# Minibinder edits against a TIGR01244 family phosphatase

The target is a TIGR01244 family phosphatase from Alphaproteobacteria, and the sequence shown may be one domain of the protein.

Target sequence: MNIRQISDAYSVSPQISVEDVAAIKAAGFKSVICNRPDNEDPGQPSAGEIKAAVEAAGLEFRWVPVISGQMTAQNVDDQAEALDALPGPVFAYCRSGTRCTNLYAAVQQSRG

Starting minibinder, 86 residues: SPREALRELAAELKAIAREESRRHPRQMSPFLNEAGARIRRAARELGVPQDDEFEDWFDQAIFEIYLIFYRELLLYRRRKARRAAQ

This is the structural model for those sequences.
């Protein structure tokens, strides 16, 4: 599992598996955000499968999918709402972590 | 090379975005969708595989265009809010 810390409250990762959820919890994260649409690659776990595992572990989950190349102002608003509502620290993932990183930066810029 | 051609296209789209965002700040989503489609079409025509390396570069390239547009969208919204308050 390849976690990159962006701030005290927010870390990003490439795609995770159901088996990674225990380690995410053990690392102290309280919430998971999926920024990846379903069915981008063969064998990709669905957001629903990850959601079920995250919630079974006692963590909160939000799905704010960002289509590659098609980040919208609505995506930024939805991510900002999720970050405000979810207990931190927050673990976000997409395919590589890049969309999660960029979306966080866009949220910060919308508040500056 | 094919990858250099893609980088040049992205740079051209950024230049276009700087002008279009000032003229039409509310057209960010249509512009981004078209820019993304043009880059993906060019990659296919040039034989550049759309693998993980391409997708990571692509997401970053589109985000740079997003930032150009979003700055102008914020300025437009602030001007509109100022007029409504007067």
């Amino acid at each position: 599992m390849n976690i990159r810390q962006i701030s005290d409250a927010y870390s990003v990762s490439p795609q995770i598996s159901v088996e990674d959820v225990a380690a995410i919890k053990a690392a102290g994260f309280k919430s998971v955000i999926c920024n990846r649409p379903d069915n981008e690659d063969p064998g990709q776990p669905s957001a629903g499968e990850i959601k079920a595992a995250v919630e079974a572990a006692g963590l909160e989950f939000r799905w704010v999918p960002v289509i590659s190349g098609q980040m919208t102002a609505q995506n930024v608003d939805d991510q900002a709402e999720a970050l405000d509502a979810l207990p931190g620290p927050v673990f976000a993932y997409c395919r590589s972590g890049t969309r999660c990183t960029n979306l966080y930066a866009a949220v910060q810029q919308s508040r500056g | 090379s094919p990858r250099e051609a893609l980088r040049e296209l992205a740079a051209e789209l950024k230049a276009i975005a700087r002008e279009e965002s000032r003229r039409h700040p509310r057209q960010m989503s249509p512009f981004l969708n078209e820019a993304g489609a043009r880059i993906r079409r060019a990659a296919r025509e040039l034989g550049v595989p759309q693998d993980d390396e391409f997708e990571d570069w692509f997401d970053q390239a589109i985000f740079e265009i997003y930032l150009i547009f979003y700055r102008e969208l914020l300025l437009y919204r602030r001007r509109k809010a100022r007029r409504a308050a007067q």

The site on the target comprises a loop from S68 to T72, the helical residues A73 and V76 just after it, and a helix face from T98 to S110. Target loop residues D41, R95 and S96 lie alongside. The starting binder meets this surface mainly through helix 3, with some contact from helix 2.

All structures and outcomes here are model predictions, and none has been checked by experiment. Each mutant is made from the incumbent, the best design so far, and compared with it.

## F63D

Binder F63, on helix 3, rests against target M71 and N102. With F63D, predicted binding comes out far weaker than for the incumbent, which remains the starting design.

The mutant cannot be placed on the target with confidence, so its contacts are unknown. A likely cause of the loss is that a short, charged carboxylate cannot replace a nonpolar ring against methionine.

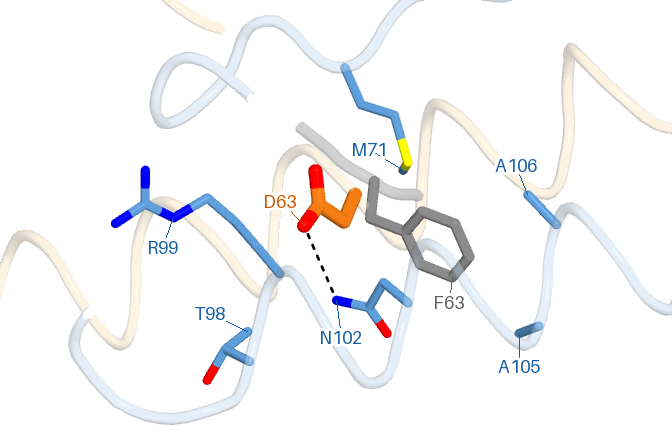
F63D is shown with the old side chain in gray, the new one in orange and target residues, including M71 and N102, in blue. In every panel, a dashed line is a polar contact in that particular model; only those that persist from model to model count as bonds in the text.

## D59E

Binder D59, on helix 3, lies against target S68 and R99. It forms a salt bridge with R99 and hydrogen bonds with S68 and the backbone of target G69. Benchmarked against the incumbent, D59E ranks about equally for predicted binding and is not kept.

Glutamate reproduces all these interactions, which suggests that the site has room for an extra methylene when the carboxylate is retained.

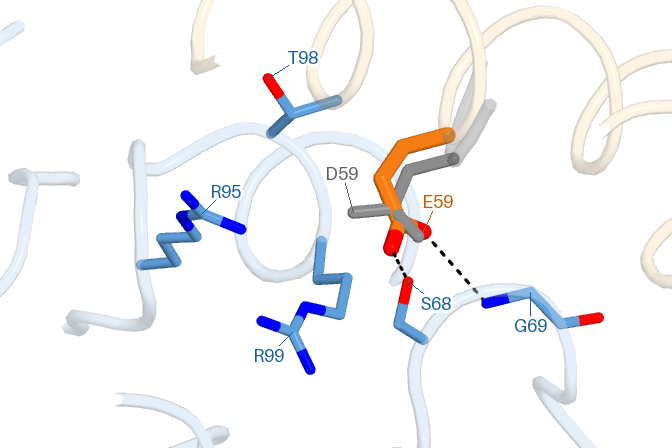
D59E is shown with target S68, G69 and R99.

## N33I

On helix 2, binder N33 touches target Q70. With N33I, the binder is predicted to hold the target more firmly, and this mutant becomes the incumbent.

Isoleucine meets the same glutamine. Its hydrocarbon side chain may fit the methylenes of target Q70 better, and should cost less to remove from water than an amide with no hydrogen bond to the target.

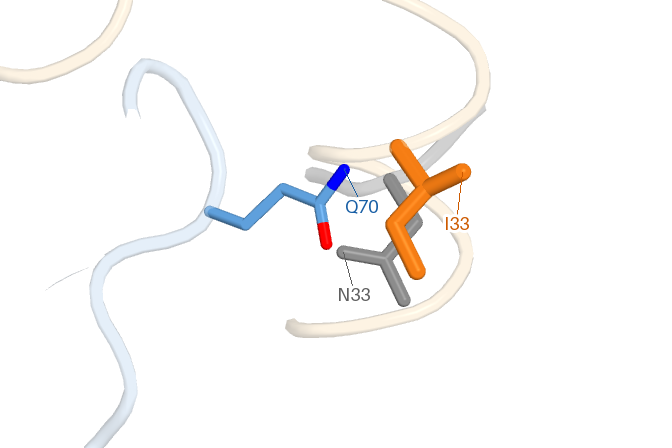
N33I is shown beside target Q70.

## Y70F

Binder Y70, on helix 3, only grazes target A73 and S110 in the incumbent. Y70F leaves the modelled binder about as potent at binding the target, so tyrosine stays.

Phenylalanine settles against target S110. The edit removes only the hydroxyl, which appears to contribute little here.

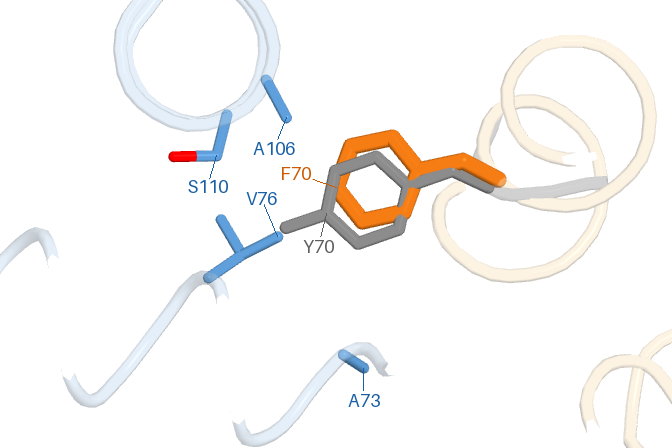
Y70F is shown with target A73, V76, A106 and S110.

## F63D on the N33I background

In this incumbent, binder F63 contacts target A105 as well as M71 and N102. F63D is predicted to weaken binding greatly, and the incumbent stands.

Again no reliable bound arrangement emerges. The isoleucine on helix 2 apparently cannot make up for losing the ring on helix 3.

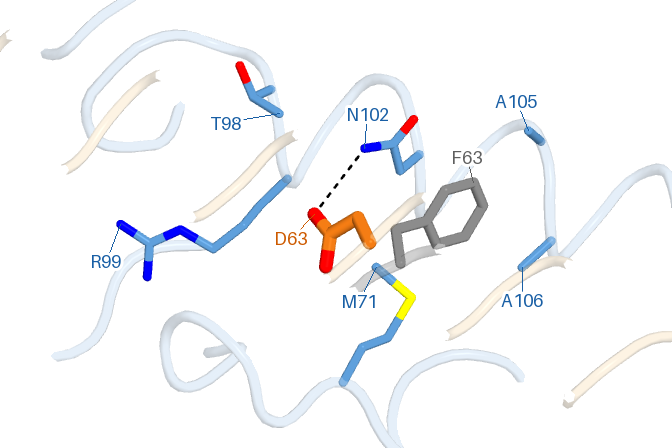
F63D is shown with target M71, N102 and A105.

## D56G

Binder D56, on helix 3, hydrogen-bonds to target S96 and T98. With D56G, computed binding comes out about equal to the incumbent's, and the edit is not carried forward.

Glycine barely reaches those two residues, while binder D59 gains contact with target T98. The lost hydrogen bonds may be worth little overall, since polar groups give up bonds to water in order to form them. The new contact could also offset part of the loss.

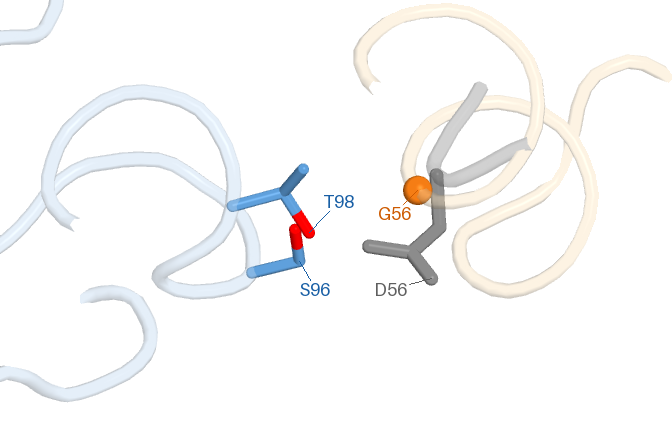
D56G is shown with target S96 and T98.

## F63N

F63N puts a neutral amide in place of the binder ring that lies against target M71, N102 and A105. Set against the incumbent, this mutant ranks far lower for predicted binding and is dropped.

Its placement is too uncertain to assign contacts. Because asparagine is uncharged and close to aspartate in size, charge alone seems not to explain F63D. Loss of the large nonpolar surface fits both results.

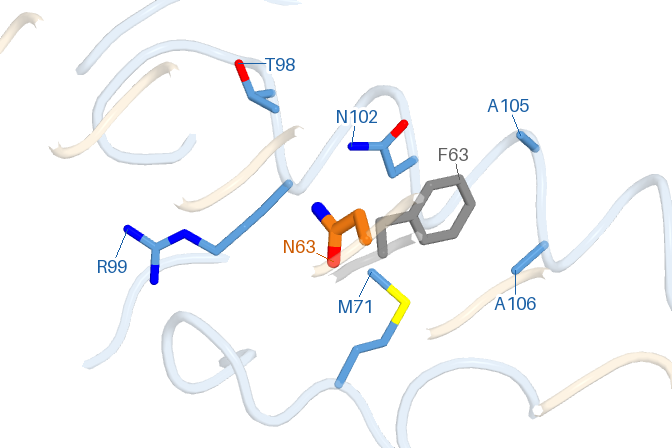
F63N is shown with target M71, N102 and A105.

## L73F

Binder L73, on helix 3, has no consistent contact with the target. With L73F, the binder is expected to hold the target about as firmly, and leucine is retained.

Phenylalanine finds no lasting partner either. Extra hydrophobic bulk presumably offers little where it does not engage the target.

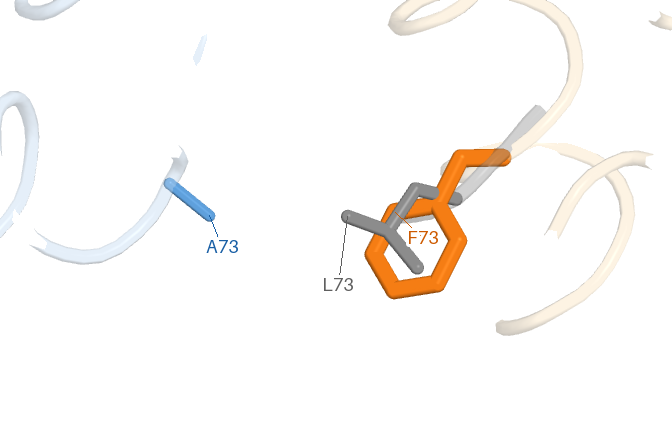
The binder edit L73F is shown with target A73.

## S29K

Binder S29, on helix 2, brushes target T72. S29K renders the binder neither clearly more nor clearly less potent in predicted binding, so the incumbent is unchanged.

Lysine makes no stable contact with the target. Its long, charged side chain probably stays in solvent, and the light touch of the serine seems dispensable.

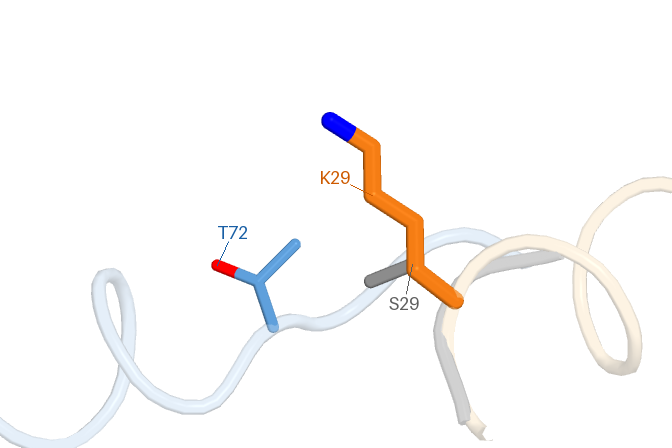
S29K is shown beside target T72.

## F63E

F63E exchanges the binder ring next to target M71, N102 and A105 for an acid one methylene longer than aspartate. In the computational screen, the edit is predicted to weaken binding sharply, and it is set aside.

No trustworthy model of the bound mutant is available. Added reach evidently does not substitute for the broad, nonpolar face of phenylalanine.

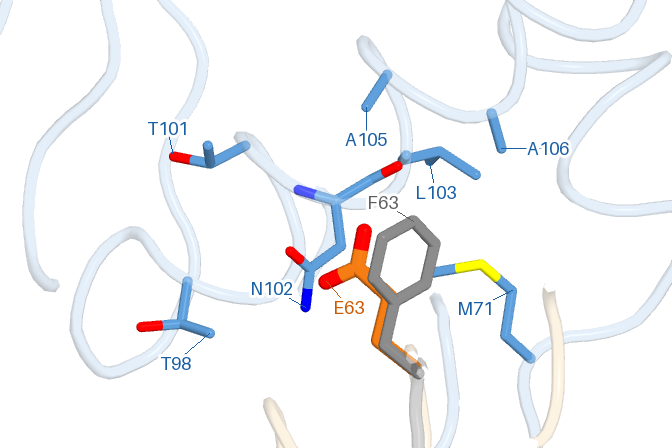
F63E is laid onto the incumbent's pose, with target M71, N102 and A105 among the residues drawn.

## I62M

Binder I62, on helix 3, sits against G69 in the target loop. With I62M, predicted binding comes out far stronger than for the incumbent. The new incumbent carries N33I and I62M.

Methionine also sits against target G69, so the contacts alone do not explain the size of the gain. Glycine leaves the loop backbone exposed, and a flexible, unbranched side chain may lie along it more closely than β-branched isoleucine. Methionine also tends to suit a helix better.

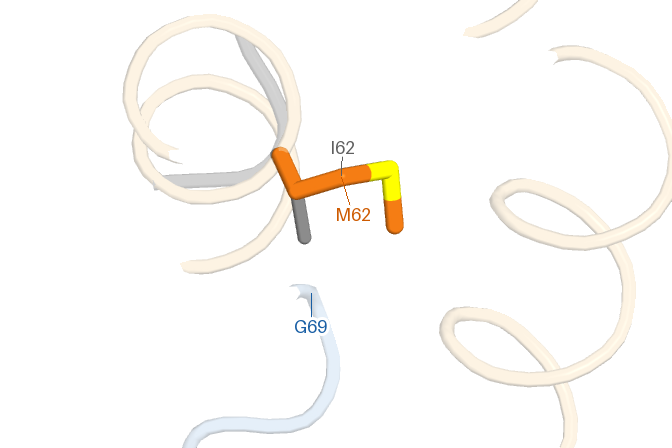
I62M is shown beside target G69.

## M62Y

M62Y places an aromatic ring where binder M62 meets target G69. Compared with the incumbent, the mutant ranks lower for computed binding, and methionine stays.

Tyrosine touches target G69, Q70 and M71 and hydrogen-bonds to the M71 backbone. Binder E55 gains a hydrogen bond to target S68, while binder D59 gains contact with S68 and a hydrogen bond to the G69 backbone. However, binder I33 loses target Q70, and binder Q60 loses its hydrogen bond to target N102. The rigid ring may shift how the binder sits, at a cost that the added contacts do not repay.

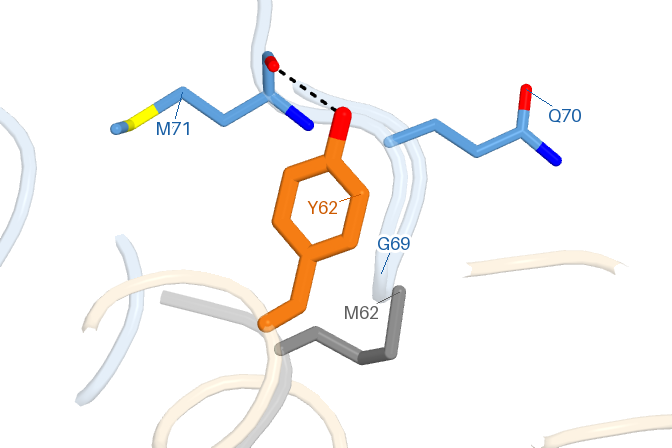
M62Y is shown with target G69, Q70 and M71.

## F63D on the N33I and I62M background

Binder F63 now lies against target M71, N102 and A106. With F63D, the modelled binder holds the target far less firmly, and phenylalanine is kept.

This time the contacts can be read. Aspartate touches and hydrogen-bonds to target N102 but loses M71 and A106. Binder Q60, Y66 and L67 pick up target T98, V76 and A106, respectively. These gains apparently cannot replace the ring's nonpolar packing, in line with the other polar edits at this position.

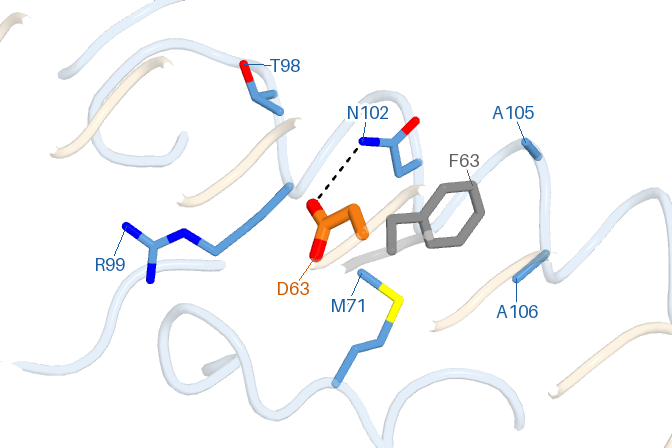
F63D is shown with target M71, N102 and A106.

## D59S

In the incumbent, binder D59 hydrogen-bonds to target S68, contacts T98 and R99, and forms a salt bridge with R99. D59S renders the binder far less potent in predicted binding and is not adopted.

Serine keeps only the hydrogen bond to target S68. Together with the tolerance of glutamate, this suggests that the position needs a carboxylate able to reach target R99, although charge and packing are lost together here.

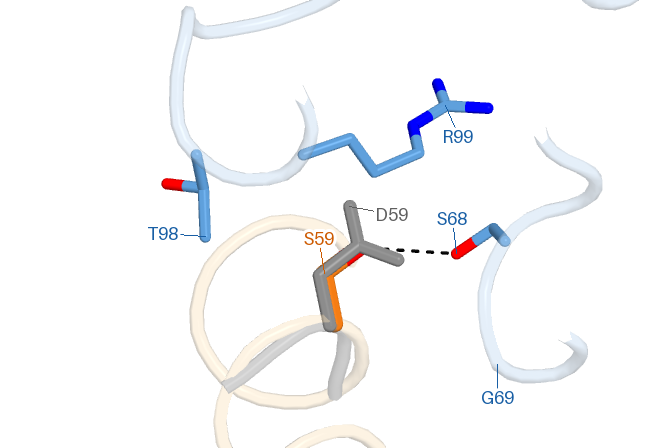
D59S is shown with target S68, T98 and R99.

## Y66F

Binder Y66, on helix 3, leans on target M71. The screen predicts that Y66F strengthens binding, and the edit joins N33I and I62M in the incumbent.

Phenylalanine keeps target M71 and adds T72 and V76. Farther along the helix, binder Y70 gains target A73 and V76, and binder L74 gains target Q109. Removing a hydroxyl that is costly to bury probably lets the ring, and this part of the helix, settle closer to a largely nonpolar patch.

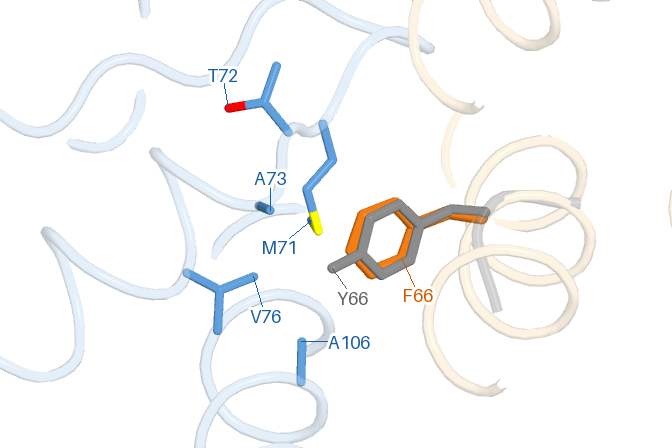
Y66F is shown with target M71, T72 and V76.

## R71I

Binder R71, on helix 3, makes only glancing contact with target Q109. With R71I, predicted binding comes out about level with the incumbent's, so arginine remains.

Isoleucine does rest against target Q109, but a contact with this polar residue near the rim of the site may bury too little surface to matter.

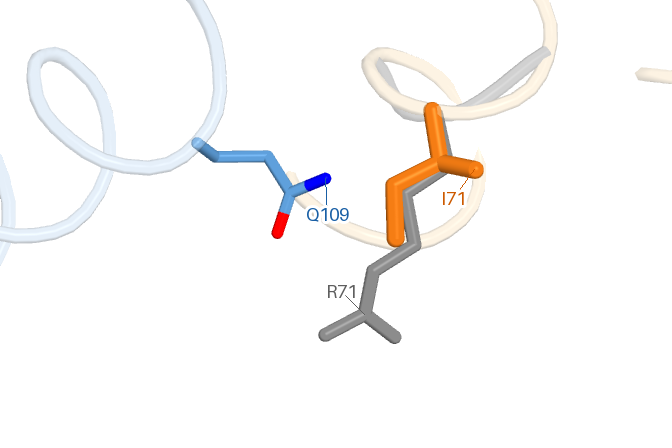
R71I is shown beside target Q109.

## The resulting design

The best design overall carries N33I, I62M and Y66F. Its predicted binding is far stronger than that of the starting design, and its interface is modelled with confidence.

Final sequence: SPREALRELAAELKAIAREESRRHPRQMSPFLIEAGARIRRAARELGVPQDDEFEDWFDQAMFEIFLIFYRELLLYRRRKARRAAQ

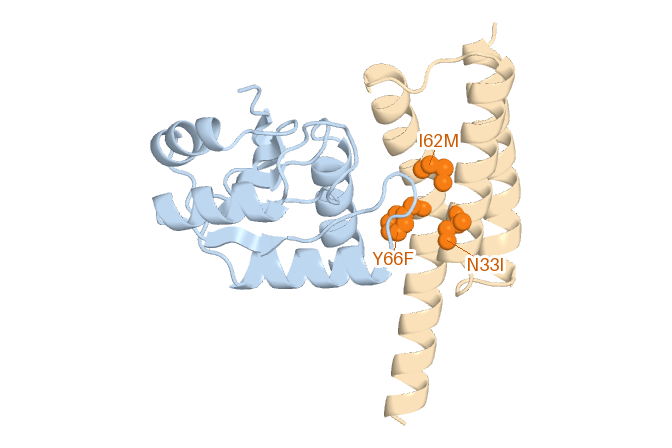
The whole final complex is shown with the target in pale blue, the binder in pale orange and the side chains changed by N33I, I62M and Y66F as orange spheres.

## What this target wants from a binder

The predictions favor an interface carried by binder helix 3. Position 63 calls for a large nonpolar side chain, here phenylalanine, against target M71, N102 and A106. Position 59 calls for an acid, aspartate or glutamate, that pairs with target R99 and hydrogen-bonds to S68. Around these, the models prefer methionine at binder position 62 over target G69 and phenylalanine at 66 against target M71, T72 and V76. On helix 2, they prefer isoleucine at 33 against target Q70.

The predictions argue against aspartate, glutamate or asparagine at binder position 63, serine at 59, and tyrosine at 62 or 66. The single edits tried at binder positions 29, 56, 70, 71 and 73 change predicted binding little. Extra contacts alone are a poor guide: the models favor well-fitted nonpolar side chains along the target loop and its neighboring helices, with the salt bridge to target R99 intact.